# Substitutions in a minibinder against an RloB-like protein

The target is a bacterial RloB-like protein.

Target sequence: MARYKREIKKTLLVVGEGDSEKAFLQHLRSLYCTRGDGVKVTIRNAHGKGPDNVVNFAIRQLNVCSYDACVVVLDTDIPWTERLKKKAKKANIELVGSSPCLEGFLLLILGTYPPEQSVQCKKDIKRFLGIDLTEWESYASSFPKTLLEDARLKISQLDRLLRYYEG

Starting binder sequence: QLSEKEFAEKYEAAKKMTAKELAKEVKKAKKAGEFSEKDKIIVRVVAYRMKREKGISKEDFKELKELAQ

All structures and binding changes here are computed predictions, not experimental observations.

## p.Lys51Met and p.Arg52Gly

What happens when two basic residues in binder helix 3 become methionine and glycine?

The mutant is predicted to weaken binding, so the starting design remains the parent. Arg52 hydrogen-bonds to the target's Thr112 backbone and rests against Tyr113, which binder Lys51 only grazes. The mutant cannot be placed reliably. Glycine removes a contacting side chain and tends to loosen helices, making it the likelier cause, though neither substitution is tested alone.

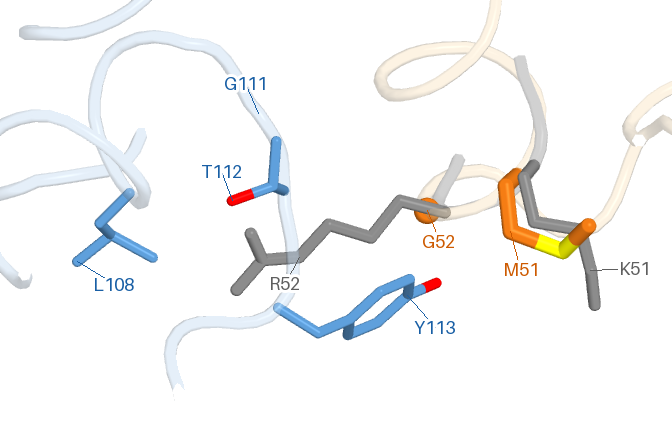
p.Lys51Met and p.Arg52Gly on the parent's pose, with old side chains gray, new ones orange, and target Gly111, Thr112 and Tyr113 blue. Here and below, any dashes link polar atoms that lie close in one sampled model; the text counts only contacts that most of the models share.

## p.Ala8Lys and p.Tyr48Asn

How does the binder fare with a longer side chain in helix 1 and a smaller one in helix 3?

The modelled interface improves, and this mutant becomes the parent. Lys8 lies against target Thr146, as alanine does. Asn48 gives up tyrosine's contacts with target Tyr113 and Phe128, keeps Gly111 and Thr112, and hydrogen-bonds to the Leu110 backbone. Target Thr146 also gains hydrogen bonds from binder Glu4 and packing from Phe7. These additions may together outweigh the lost aromatic contacts.

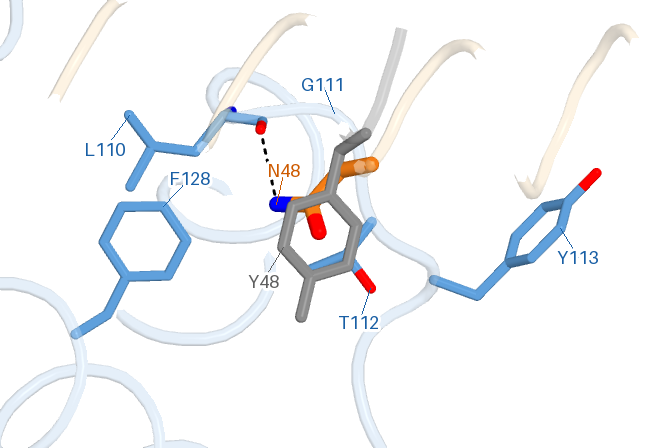
p.Tyr48Asn beside target Leu110, Gly111, Thr112, Tyr113 and Phe128.

## p.Arg52His

What does exchanging arginine for histidine do in binder helix 3?

This substitution is predicted to strengthen binding and is carried forward. In the parent, Arg52 contacts target Gly111 and Tyr113, whereas His52 meets Thr112 and Tyr113. A compact ring may fit this target loop better than a long, flexible, charged chain.

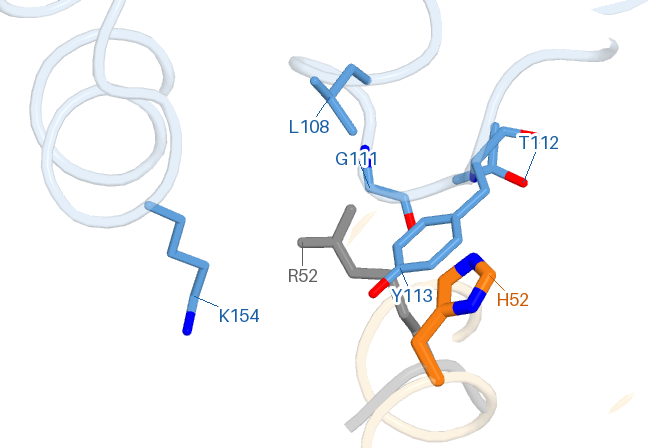
p.Arg52His near target Gly111, Thr112 and Tyr113.

## p.Glu4Asn and p.Ile41Thr

What follows when small, neutral polar residues enter binder helices 1 and 3?

The mutant is inferior by the score and is set aside. In the parent, Glu4 hydrogen-bonds to target Lys145 and Thr146, while Ile41 sits against target Ser142. The mutant docks differently: Asn4 meets target Pro115 and hydrogen-bonds to Asp124, and Thr41 just brushes target Leu110 and Gly111. The shift suggests that one or both original residues help set the binder's orientation.

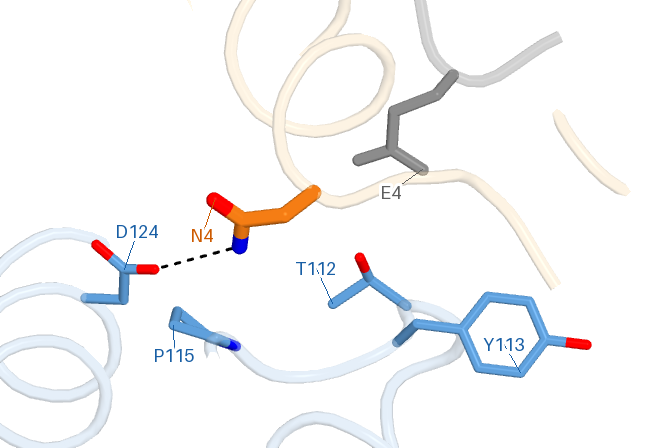
p.Glu4Asn near target Pro115 and Asp124, with the parent overlaid on the mutant's pose.

## p.Lys8Met

Does the positive charge at position 8 of binder helix 1 matter?

Replacing lysine with methionine is predicted to be severely damaging, so Lys8 stays. Lysine leans on target Thr146, while the mutant has no dependable docking arrangement. The side chains are similar in length, which points to a role for the charged tip, although that packing contact alone does not explain so large an effect.

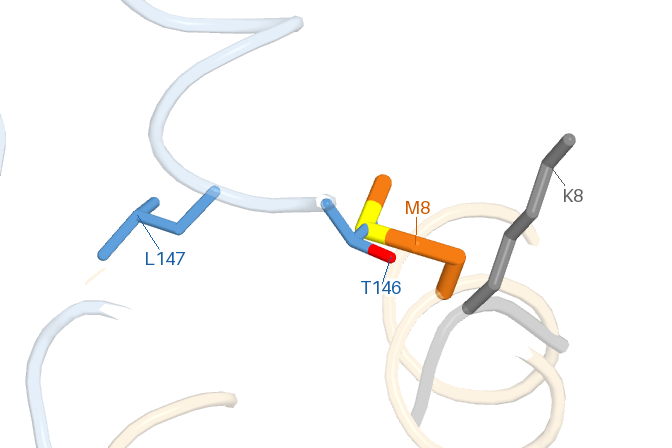
p.Lys8Met on the parent's pose, beside target Thr146 and Leu147.

## p.Glu4Tyr and p.Glu53Asp

What if one binder glutamate becomes aromatic and another is shortened?

The modelled interface deteriorates sharply, and the parent stands. Glu4 in helix 1 hydrogen-bonds to the target backbone at Lys145 and Thr146 and to the Thr146 side chain. Glu53 in helix 3 only skims target Lys154. No convincing complex emerges for the mutant, plausibly because tyrosine cannot reproduce a carboxylate's hydrogen bonds, though Asp53 may contribute.

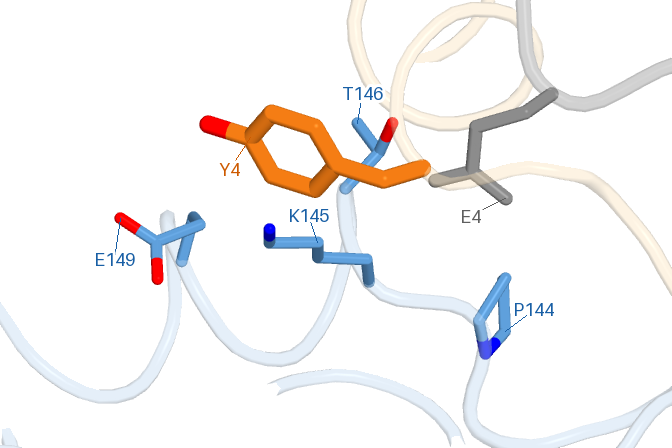
p.Glu4Tyr on the parent's pose, near target Lys145 and Thr146.

## p.Asn48His and p.Arg49His

How do adjacent histidines perform in binder helix 3?

They are predicted to weaken binding greatly, and neither is kept. Asn48 and Arg49 hydrogen-bond to the target backbone at Leu110 and Ile109 respectively, and Arg49 forms a salt bridge with target Asp150. The mutant's placement is uncertain. Histidine is bulkier than asparagine, shorter than arginine and mostly uncharged, so it may suit neither role.

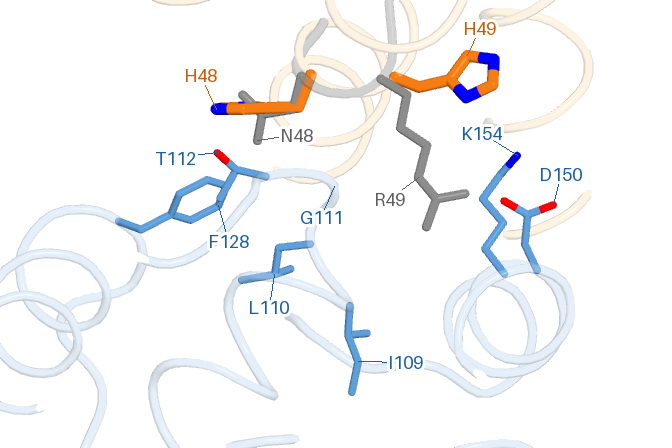
p.Asn48His and p.Arg49His on the parent's pose, with target Ile109, Leu110 and Asp150.

## p.Lys38Tyr and p.Asn48Gln

What comes of adding a ring and lengthening an amide in binder helix 3?

By the score, this mutant is far inferior, leaving the parent unchanged. Lys38 has only glancing contact with target Ala140 and Ser141, whereas Asn48 bonds to the target's Leu110 backbone and nestles against Gly111 and Thr112. The mutant has no trustworthy pose. Glutamine's extra methylene could misalign the amide, but an effect of Tyr38 cannot be excluded.

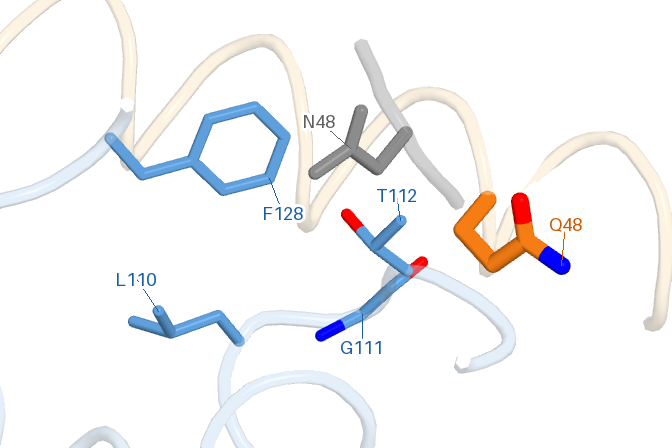
p.Asn48Gln beside target Leu110, Gly111 and Thr112.

## p.Lys15Tyr and p.Glu53Tyr

How does the binder respond when tyrosines replace charged residues in helices 1 and 3?

The pair is predicted to be highly damaging and is dropped. Lys15 forms a salt bridge with target Asp150, and Glu53 lightly touches target Lys154. Tyrosine complements neither charge, which may be why the model cannot settle on a position for the mutant.

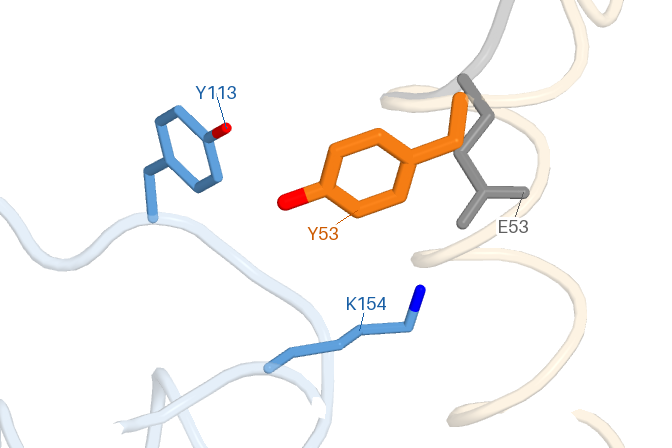
p.Glu53Tyr on the parent's pose, near target Tyr113 and Lys154.

## p.Ile41Leu and p.Arg44Lys

What is the effect of two conservative substitutions in binder helix 3?

Together they are predicted to be advantageous, giving a new parent. Leu41 retains isoleucine's contact with target Ser142 and also reaches Pro144. Lys44 stays against target Phe128 but lacks arginine's backbone hydrogen bond in this model. Leucine's different branching may improve the fit, although its contribution cannot be separated from lysine's.

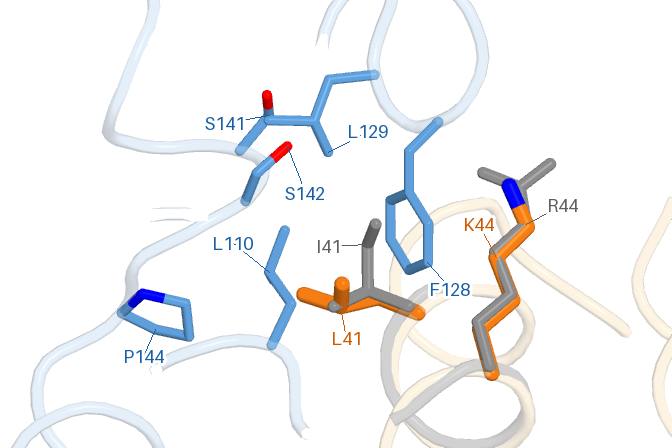
p.Ile41Leu and p.Arg44Lys with target Phe128, Ser142 and Pro144.

## p.Tyr11Arg and p.Leu41Pro

What results from arginine in binder helix 1 and proline in helix 3?

The modelled interface deteriorates badly, so both are discarded. Tyr11 lies against target Leu147 and Asp150 and hydrogen-bonds to the latter, while Leu41 covers target Ser142 and Pro144. The mutant yields no reliable complex. Arginine could in principle pair with the aspartate, but it sacrifices the ring, and proline may distort helix 3.

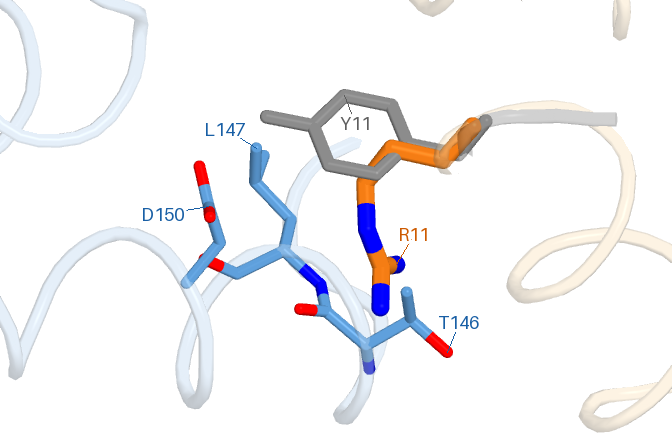
p.Tyr11Arg on the parent's pose, beside target Leu147 and Asp150.

## p.Glu4His and p.Tyr11Asn

Can a different pair of hydrogen-bonding residues serve in binder helix 1?

This pair is predicted to weaken binding substantially, and the parent is retained. Glu4 bonds to both the backbone and side chain of target Thr146, and Tyr11 to target Asp150. Where the mutant would sit is unclear. Polarity alone seems insufficient: histidine lacks glutamate's negative charge, and asparagine lacks tyrosine's reach and packing surface.

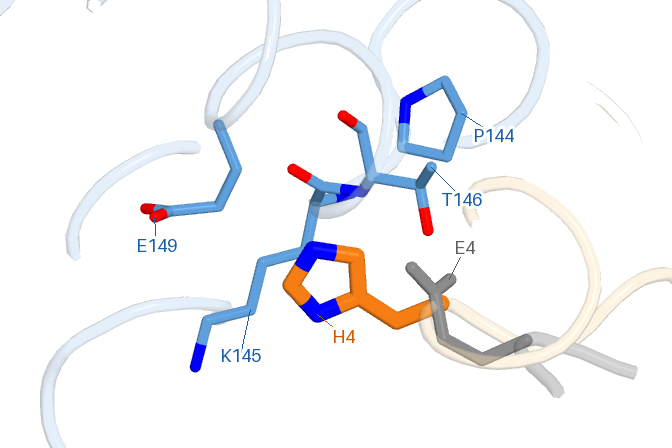
p.Glu4His on the parent's pose, near target Lys145 and Thr146.

## p.Lys8Tyr and p.Leu41Ile

What happens when binder helix 1 gains a tyrosine and helix 3 regains its original isoleucine?

The mutant is markedly inferior by the score and goes no further. Tyr8 still contacts target Thr146, but binder Glu4 loses its hydrogen bonds to that residue. Ile41 keeps target Ser142 and loses Pro144. Since earlier parents combine Ile41 with those hydrogen bonds, the bulky Tyr8 is the likelier disturbance, though it is not tested alone.

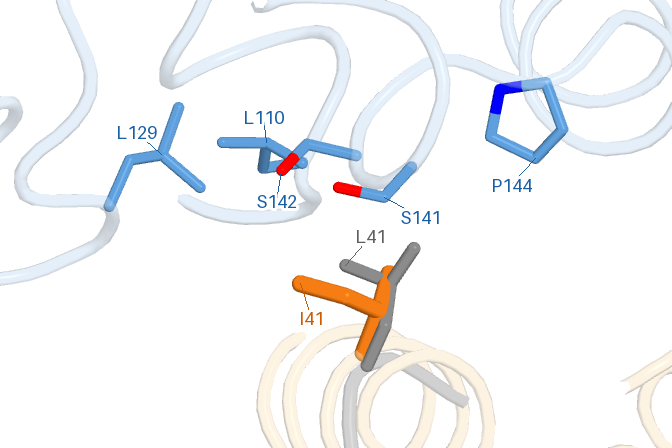
p.Leu41Ile beside target Ser142 and Pro144.

## p.Phe7Ser and p.Glu53Lys

How do a smaller residue in binder helix 1 and a reversed charge in helix 3 play out?

The combination is predicted to be very damaging and is not adopted. Phe7 rests on target Pro144 and Thr146, and in this parent Glu53 forms a salt bridge with target Lys154. No credible pose is found for the mutant. Serine probably forfeits the ring's packing, while Lys53 could turn attraction into repulsion.

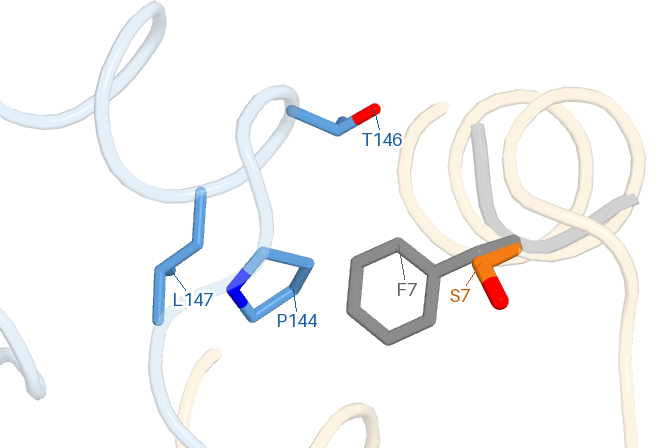
p.Phe7Ser on the parent's pose, with target Pro144 and Thr146.

## p.Lys51Leu and p.Lys65Met

What if lysines in binder helices 3 and 4 become hydrophobic?

This mutant is superior by the score and takes over as the parent. Lys65 scarcely reaches target Phe128, and Lys51, Leu51 and Met65 make no consistent contact with the target. Binder Asn48 even loses its hydrogen bond to target Leu110. The contacts do not explain the gain, which might arise within the binder's own fold.

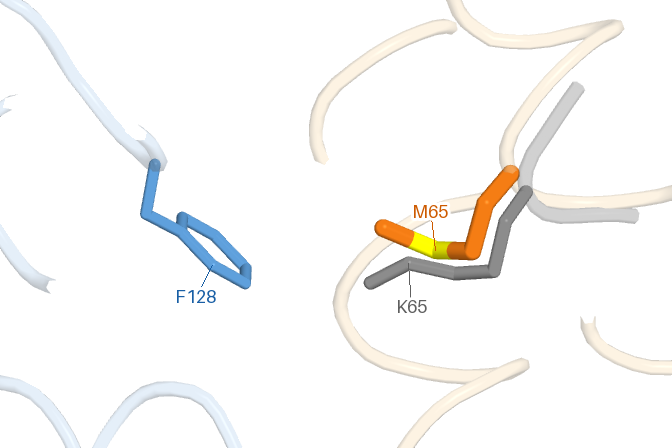
p.Lys65Met with target Phe128.

## p.Glu12Phe and p.Lys38Gln

What do phenylalanine in binder helix 1 and glutamine in helix 3 do in place of charged residues?

They are predicted to strengthen binding greatly, and both are kept. Glu12 puts a negative charge near target Asp150, whereas Phe12 packs against that aspartate and Thr146. Gln38 trades lysine's packing on target Ser141 for a hydrogen bond to its backbone. Elsewhere, binder Lys15 approaches the like-charged target Lys154, and binder Val45 loses contact with target Leu147. Relieved repulsion and the new contacts apparently outweigh these costs, though each substitution's share is unknown.

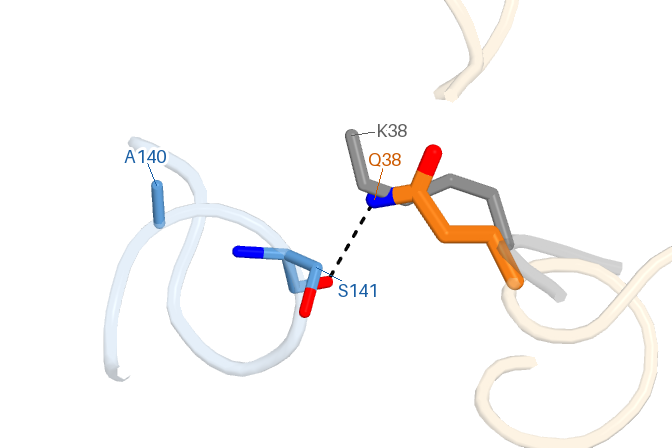
p.Lys38Gln beside target Ala140 and Ser141.

## The resulting design

This last mutant is the best overall and is far superior to the start by the score. It carries p.Ala8Lys, p.Glu12Phe, p.Lys38Gln, p.Ile41Leu, p.Arg44Lys, p.Tyr48Asn, p.Lys51Leu, p.Arg52His and p.Lys65Met, and its interface is modelled with confidence.

Final binder sequence: QLSEKEFKEKYFAAKKMTAKELAKEVKKAKKAGEFSEQDKLIVKVVANRMLHEKGISKEDFKELMELAQ

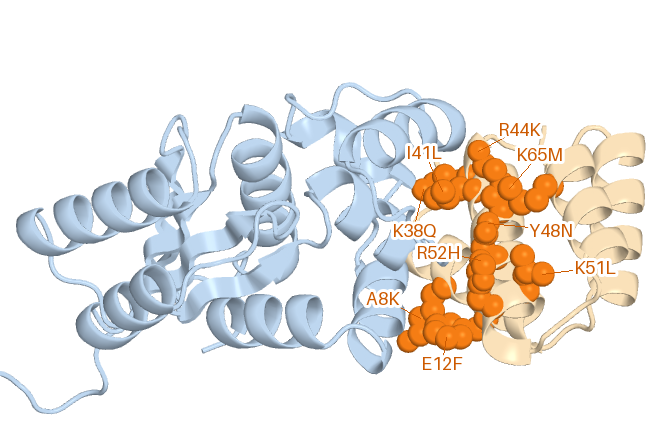
The final complex, with the target pale blue, the binder pale orange and side chains that differ from the start as orange spheres.

## What this target wants from a binder

In binder helix 1, the predictions favor aromatic packing flanked by polar anchors. Phe7, Tyr11 and Phe12 cover the target stretch from Pro144 to Asp150. Glu4 supplies a carboxylate to hydrogen-bond with target Thr146, beside which Lys8 is strongly preferred to methionine. Target Asp150 appears best served by a hydrogen-bond donor at binder position 11, a positive charge at 15 and no acid at 12.

In helix 3, the predictions favor hydrophobic Leu41 and Val45 against target Ser142 and Leu110, and compact Asn48 and His52 along the target's Gly111 to Tyr113 loop. Long donors at Gln38, Lys44 and Arg49 reach the target backbone at Ser141, Phe128 and Ile109 in the final model, while acidic Glu53 sits beside target Lys154.

The predictions disfavor replacing the binder's Glu4, Lys8, Lys15 or Arg49, removing the rings at 7 and 11, enlarging Asn48, reversing the charge at 53, and putting glycine or proline into helix 3. Most of these preferences come from paired substitutions, and only positions 8 and 52 are tested alone.